Client: A glutamate sits beside a greasy patch of helix on my target, a GntR C-terminal domain-containing protein from Phyllobacteriaceae.

The target is: MSMTRIMQAVAASQGSSDLFVLLRRLMDAGPTDTLLVRQIIEPQAAAAAVSNGNGADIEAIRAAHEKALNAATLHDFEHWDAVLHRSIFAATRNELLINLQDVLAAIREKPSWLRIKNKVITRAVQQKYTREHGAIVEAIAARNAQAAHDAMKLHLQSVTLDMFPQ

My starting nanobody is: QVQLVQSGGGLVQAGGSLRLSCAASVRTLSVYVLGWYRQAPGKQRELVADIAFFNLTNYADSGKGRFTISRDNAKNTVYLQMNRLKPEDTAVYYCHAANFFDEDEEAWGQGTQVTVSS

This is the structural model for those sequences.
């Protein structure tokens, strides 16, 4: 069944066709604009996760990081990386932030974005990101909002330099 | 290629409950429109429920109020909770996934039999 037929069925049922059109327009964002938005919101979301998250939220973040550490393939690493970032946003307890993260995650699943990641993300880069994620997770577990903000900011700067070397 | 593996079907008496599960081999489950369909003998396959972005759900009238679709993005799994089952719910149930970004990427699960005895 093609996506067009599925989208038509969803649109007819709940008047959500305008929502899908909007989502498609947002998902046309390029990698540079996407990384800029991530740099604006994700360090603040990490700090908010410290303030608003409970113990179960912290354990979900820690578990996603541990799974990413143990990933045997790039595909599995990318899955647990996505779960890690979503778990941090879930710990903010803010549904708007969680929905915005889902849009950002969806943009990063586009074929054009995946082609760039496949060229950039070597095993060495994966190990570097794993260490950077560890700093974020430790800051959140220690309930240190400033350290969580700064660790996420540094991680996203590292990702930006890897994807767009000067 | 997405692969979908189903579990949780079986025989249940009318009024009972079942939970169907469908595990997907994907990086990010949230980018898919996920659905449950059913097909009774001699009938066309029909939508039961689906779930999309922002947990937007849609339910066929036959199961509305009795069936709940949900998903767990960390486990890459979509569920159908079926309560107050009726003999008319007897069918093979299929999970379905369609990628929002890749209009040709879709997959069906292998099917699981649900039998509701009177």
């Amino acid at each position: 069944m093609s996506m067009t037929r599925i989208m038509q069925a969803v649109a007819a049922s709940q008047g959500s066709s305008d929502l899908f059109v909007l989502l498609r327009r947002l998902m046309d964002a390029g990698p540079t604009d996407t990384l800029l938005v991530r740099q604006i919101i994700e360090p603040q979301a990490a700090a908010a996760a410290v303030s608003n998250g409970n113990g179960a939220d912290i354990e979900a973040i820690r578990a996603a990081h541990e799974k990413a550490l143990n990933a045997a393939t790039l595909h599995d690493f990318e899955h647990w990386d996505a779960v890690l970032h979503r778990s941090i946003f879930a710990a903010t307890r803010n549904e708007l932030l969680i929905n915005l993260q889902d849009v950002l995650a969806a943009i990063r699943e586009k074929p054009s974005w995946l082609r760039i990641k496949n060229k950039v993300i070597t095993r060495a880069v994966q190990q570097k990101y794993t260490r950077e994620h560890g700093a974020i997770v430790e800051a959140i577990a220690a309930r240190n909002a400033q350290a969580a903000h700064d660790a996420m900011k540094l991680h996203l700067q590292s990702v930006t330099l890897d994807m767009f070397p000067q | 290629q997405v692969q979908l593996v189903q579990s949780g079907g079986g025989l249940v008496q009318a009024g009972g409950s079942l939970r169907l599960s469908c595990a997907a081999s994907v990086r990010t489950l949230s980018v898919y429109v996920l659905g449950w369909y059913r097909q009774a003998p001699g009938k066309q396959r029909e939508l039961v429920a689906d779930i999309a972005f922002f947990n937007l759900t849609n339910y066929a009238d036959s199961g509305k109020g009795r069936f709940t679709i949900s998903r767990d993005n960390a486990k890459n799994t979509v569920y159908l909770q079926m309560n107050r089952l009726k003999p008319e719910d007897t069918a093979v149930y299929y999970c379905h996934a369609a990628n929002f970004f890749d209009e040709d990427e879709e997959a069906w699960g292998q099917g699981t039999q649900v039998t509701v005895s009177s």

Consultant: That glutamate is E109, numbering each chain sequentially. Binder R27, T28 and V31 meet it, while four binder phenylalanines cover the patch. All structures here, and the binding verdicts drawn from them, are computed rather than measured.

Client: Does F to L at position 53 make a better or worse binder?

Consultant: Worse, by prediction. In CDR2, F53 rests against target L23, D102 and A106. Leucine gives no reliable pose, perhaps because it fills less space. The starting design stays the baseline.

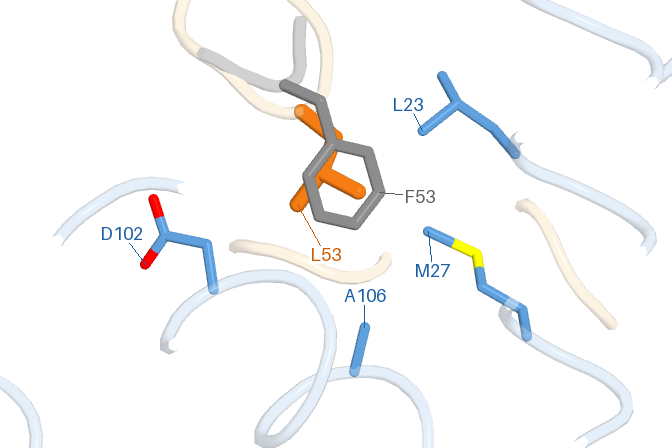
F to L at position 53 near target L23, D102 and A106, with the old side chain gray, the new orange and target residues blue. Here and below, any dashes link polar atoms that lie close in one sampled model; a bond that most other predictions lack is treated as absent in the text.

Client: Tighter or looser with V to Q at position 26 and F to D at position 100?

Consultant: Far looser in the model. Binder V26 only grazes target H75 and H79, while F100 in CDR3 lies against target F20 and L23. No convincing pose remains. A charge on that oily surface may be costly, but neither change is isolated.

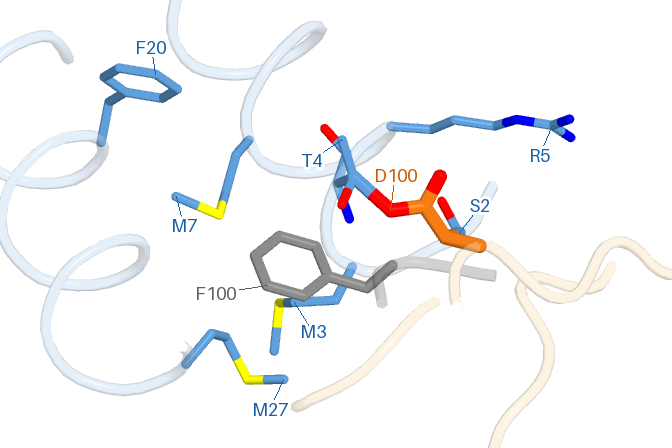
F to D at position 100, near target M3, F20 and M27.

Client: With F to W at position 101, is the binder less sticky?

Consultant: No, it is predicted to be about equally sticky, so the baseline stands. Tryptophan keeps target M27 and A106, reaches E109 and K110, and hydrogen-bonds to the A106 backbone. The added contacts bring no clear gain here.

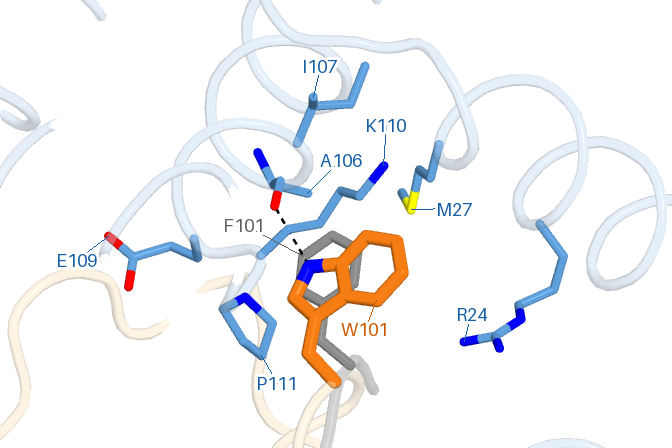
F to W at position 101, near target M27, A106 and K110.

Client: Is S to P at position 30 favourable?

Consultant: Strongly unfavourable, as computed. S30 in CDR1 merely brushes target D102, yet proline leaves no dependable pose. Its ring may constrain the loop's backbone.

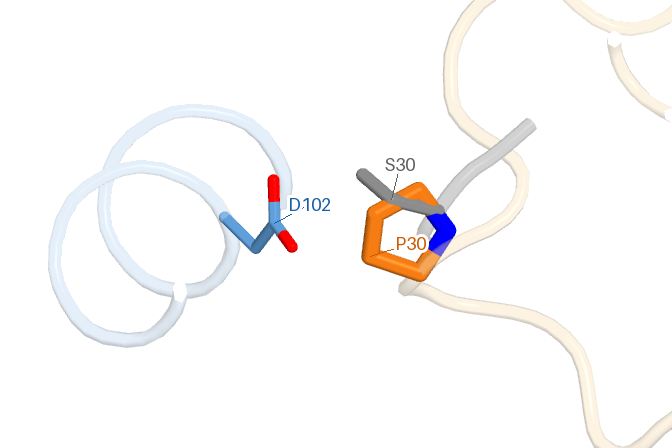
S to P at position 30, near target D102.

Client: I can only fund improvements. Does R to Y at position 27 with F to Y at position 53 qualify?

Consultant: It doesn't; expected binding drops sharply. Binder R27 forms a salt bridge with target E109 and contacts H75, E78 and H79, while binder F53 covers target L23. The variant has no settled pose. Losing the charge pair or burying a hydroxyl could be responsible.

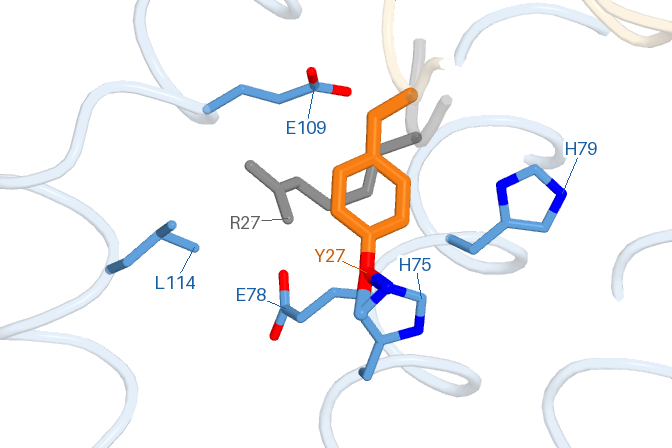
R to Y at position 27, near target H75, E78 and E109.

Client: Do we lose affinity with T to N at position 28, A to L at position 52 and A to V at position 98?

Consultant: Yes, predicted affinity falls. Binder T28 hydrogen-bonds to target E109, binder A98 touches target I6, and binder A52 has no lasting contact. The three larger side chains yield no trustworthy pose, and blame cannot be divided.

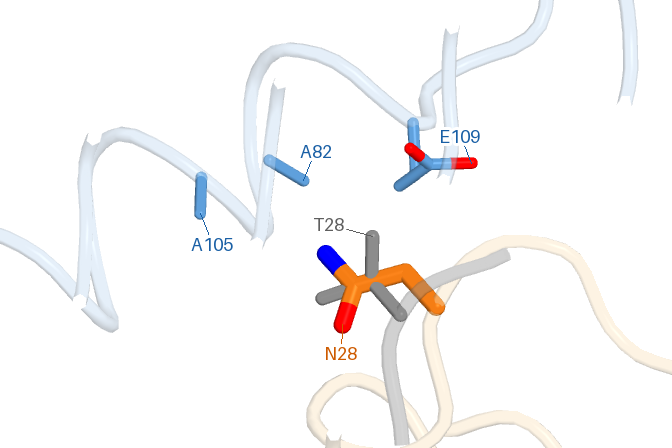
T to N at position 28, near target A105 and E109.

Client: Better or worse with A to I at position 98, F to Y at position 101 and E to L at position 103?

Consultant: Much worse, by prediction. The original CDR3 residues meet target I6, M27, A106 and M3. Their replacements cannot be placed confidently, so the cause stays unclear.

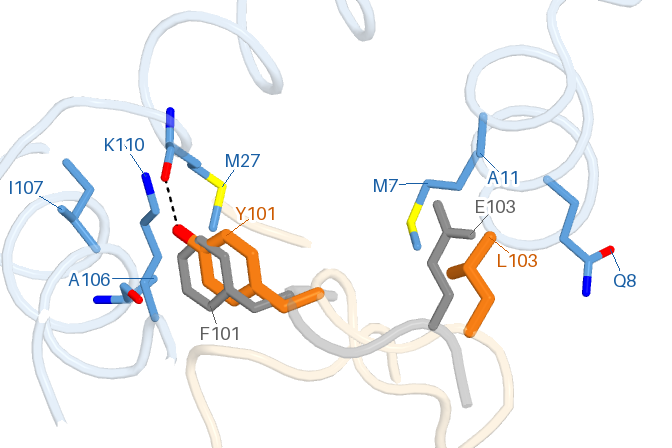
F to Y at position 101 and E to L at position 103, near target M7, M27 and A106.

Client: Your verdict on T to I at position 28 with F to L at position 100?

Consultant: Far looser, as modelled, with no reliable pose. Isoleucine lacks the hydroxyl that bonds to target E109, and leucine offers target F20 and L23 less surface. This step cannot separate the two.

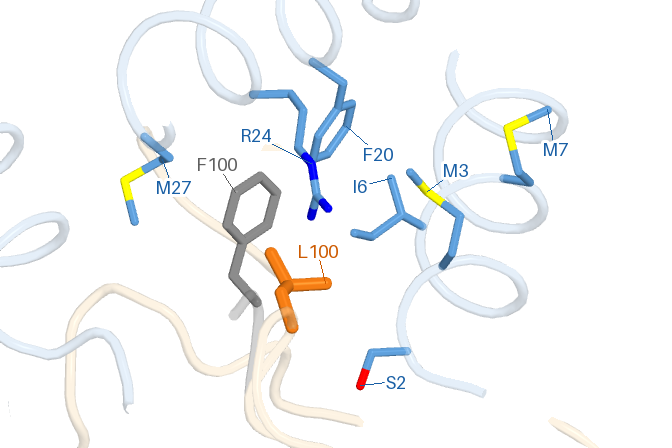
F to L at position 100, near target M3, F20 and M27.

Client: Does E to D at position 103 make it less sticky?

Consultant: No, predicted stickiness is similar. The shorter acid still meets target M3, though binder F53 slips off target L23. The baseline is still the starting design.

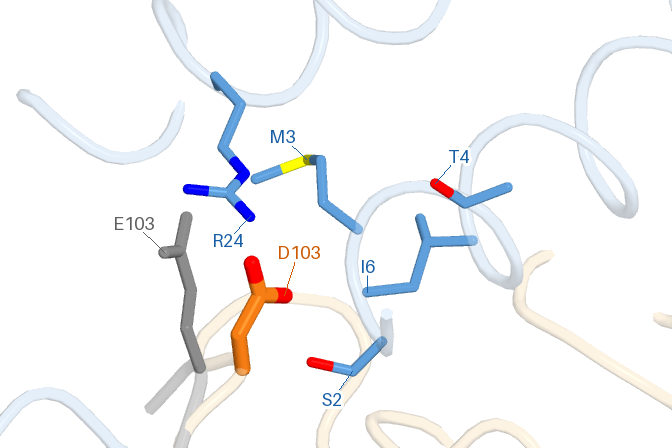
E to D at position 103, near target S2 and M3.

Client: Is V to A at position 31 with F to L at position 100 favourable or unfavourable?

Consultant: Favourable in the prediction, and both join the baseline. Binder A31 keeps target E109 but releases A106, and binder L100 only skims the target. Binder S30 now settles against target A105 and A106, and binder F54 gains a backbone hydrogen bond to target D102. Binder T28 loses its bond to target E109, and binder F53 leaves D102. The smaller alanine may let CDR1 sit closer, though it is never tried alone.

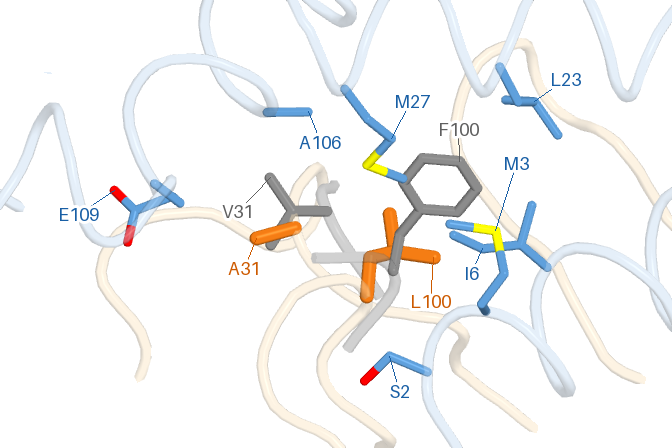
V to A at position 31 and F to L at position 100, near target M27, A106 and E109.

Client: On this baseline, does F to W at position 101 cost affinity?

Consultant: No, predicted affinity rises, and the change is kept. Phenylalanine already reaches target M27, A106, E109 and K110. Tryptophan adds P111 and a hydrogen bond to the A106 backbone, presumably through its ring NH. Since this change is neutral in the starting design, its value seems to depend on its surroundings.

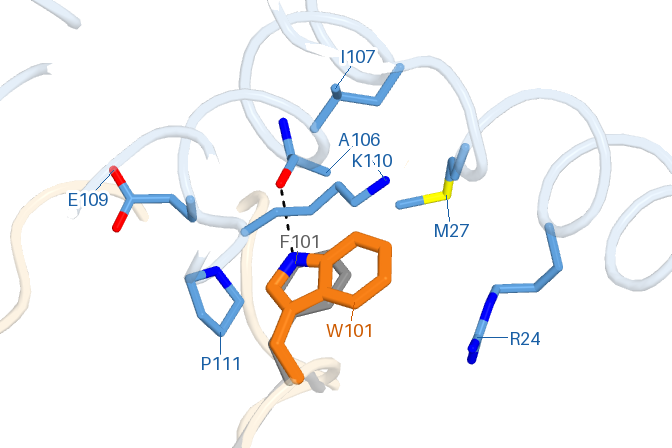
F to W at position 101, near target A106, K110 and P111.

Client: Do S to Y at position 30 and W to E at position 101 make a better or worse binder?

Consultant: A far worse one, as computed. Binder S30 now hydrogen-bonds to target R86 and D102, and binder W101 spans a broad surface. No credible pose survives. Tyrosine may crowd the interface, and glutamate may repel target E109.

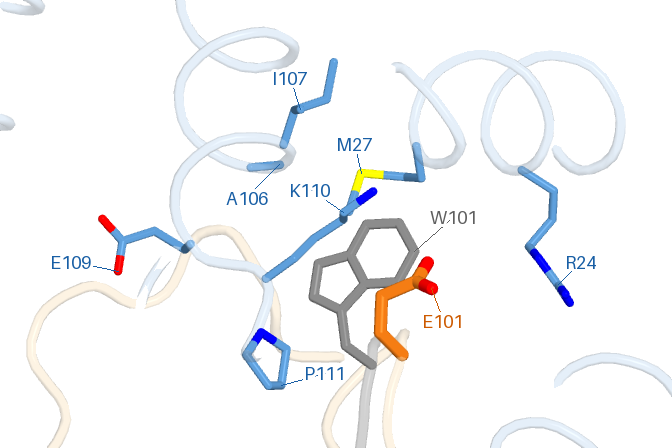
W to E at position 101, near target M27, E109 and K110.

Client: And S to P at position 30 alone: tighter, looser or the same?

Consultant: Looser, by prediction, so serine stays. Proline touches target D102 but has no hydroxyl to bond with it or R86. Binder F54 also loses its backbone bond to D102.

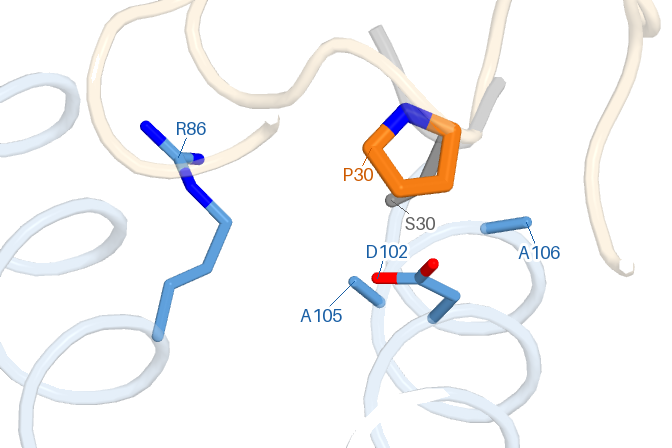
S to P at position 30, near target R86 and D102.

Client: Is it less sticky with L to I at position 100?

Consultant: No, modelled stickiness is about equal. Either isomer leans on target M7, and the baseline keeps leucine.

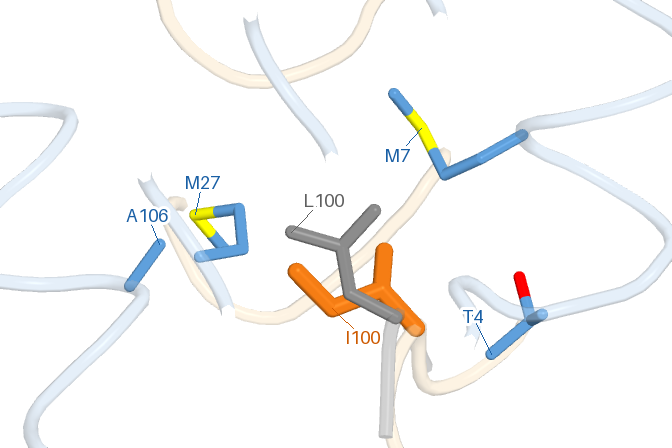
L to I at position 100, near target M7 and M27.

Client: Are F to L at position 54, L to I at position 100 and E to D at position 103 favourable together?

Consultant: Favourable, as predicted, and all three enter the baseline. Binder L54 keeps target N99, V103 and the backbone bond to D102, but leaves L23, as does binder F53. Binder I100 and D103 make only glancing contact. Binder T28 gains a hydrogen bond to target R86, and binder R71 no longer sits near that like charge. A small repositioning may explain the gain, but no single change earns the credit.

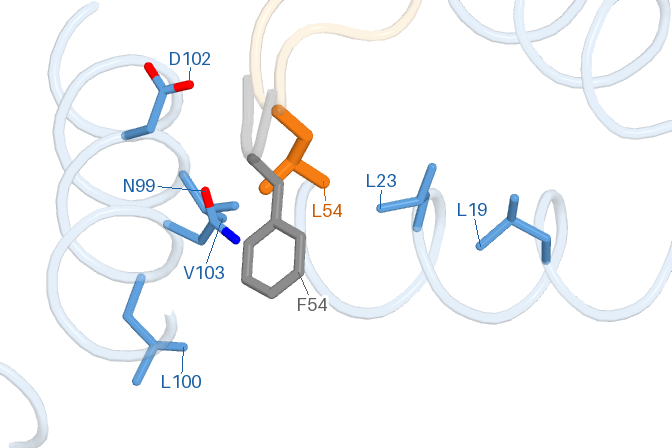
F to L at position 54, near target L23, N99 and V103.

Client: Does V to T at position 33 qualify for my budget?

Consultant: It doesn't; expected binding goes down. V33 in CDR1 rests on target I6, whereas the similarly sized but polar threonine holds no steady contact. Binder T28 and S30 also lose their bonds to target R86, suggesting this small hydrophobic contact helps seat the loop.

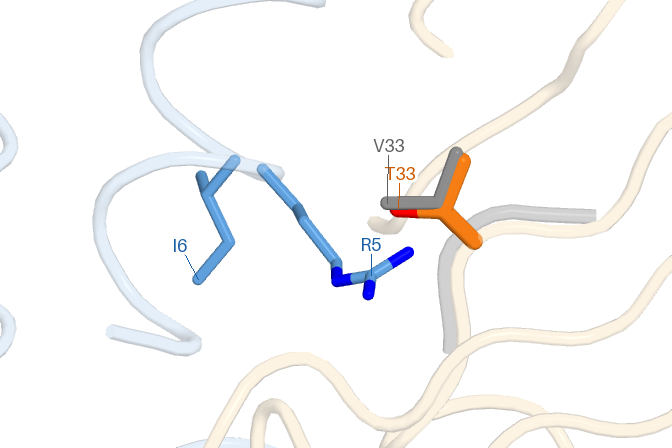
V to T at position 33, near target R5 and I6.

Client: Do we lose affinity with F to L at position 53 and N to T at position 58?

Consultant: No, predicted affinity holds, and the baseline stands. Binder L53 keeps target M27 and V103 and adds L23, while binder T58 just brushes target A9. The ring seems more dispensable here than in the starting design.

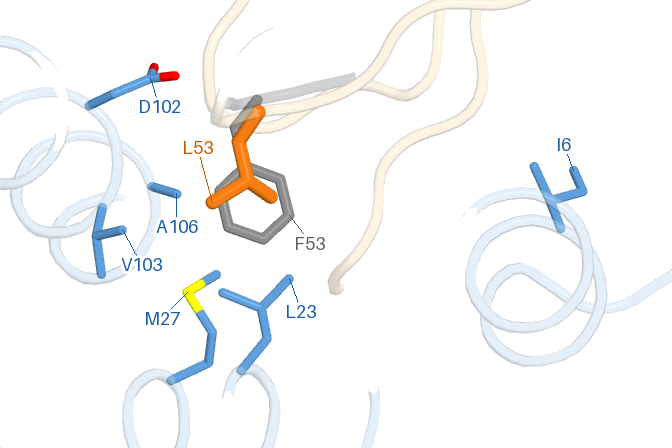
F to L at position 53, near target L23, M27 and V103.

Client: Which design is best overall?

Consultant: The one carrying A31, L54, I100, W101 and D103. It has a confidently modelled interface and is predicted to bind far better than the start.

Its sequence is: QVQLVQSGGGLVQAGGSLRLSCAASVRTLSAYVLGWYRQAPGKQRELVADIAFLNLTNYADSGKGRFTISRDNAKNTVYLQMNRLKPEDTAVYYCHAANIWDDDEEAWGQGTQVTVSS

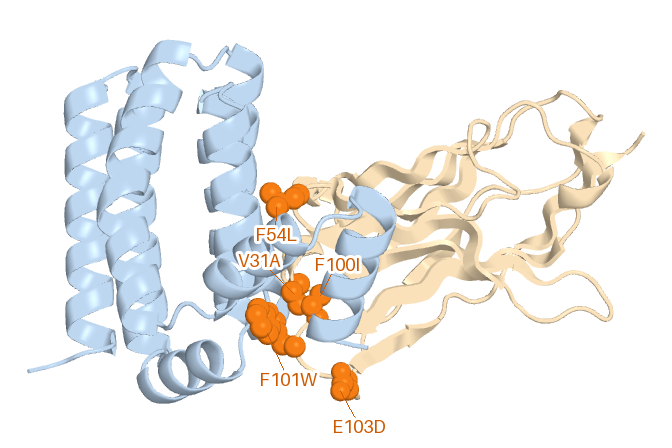
The whole final complex, target pale blue and binder pale orange, with side chains that differ from the start as orange spheres.

Client: What does this target want from a binder?

Consultant: The predictions favour polar partners for its charged residues: binder R27 pairing with target E78 and E109, binder T28 and S30 bonding to target R86, and binder S30 and framework R71 engaging target D102.

Beside these, they favour hydrophobic cover: valine at 33 on target I6, phenylalanine or, in some settings, leucine at 53 and 54 around target V103, and tryptophan at 101 across target M27, A106 and P111. Alanine at 31 with an aliphatic residue at 100 appears to let that tryptophan pay off.

They disfavour proline at 30 and threonine at 33. On the weaker evidence of combined changes, they also argue against acids at 100 or 101, bulk at 30, and replacing binder R27 or T28.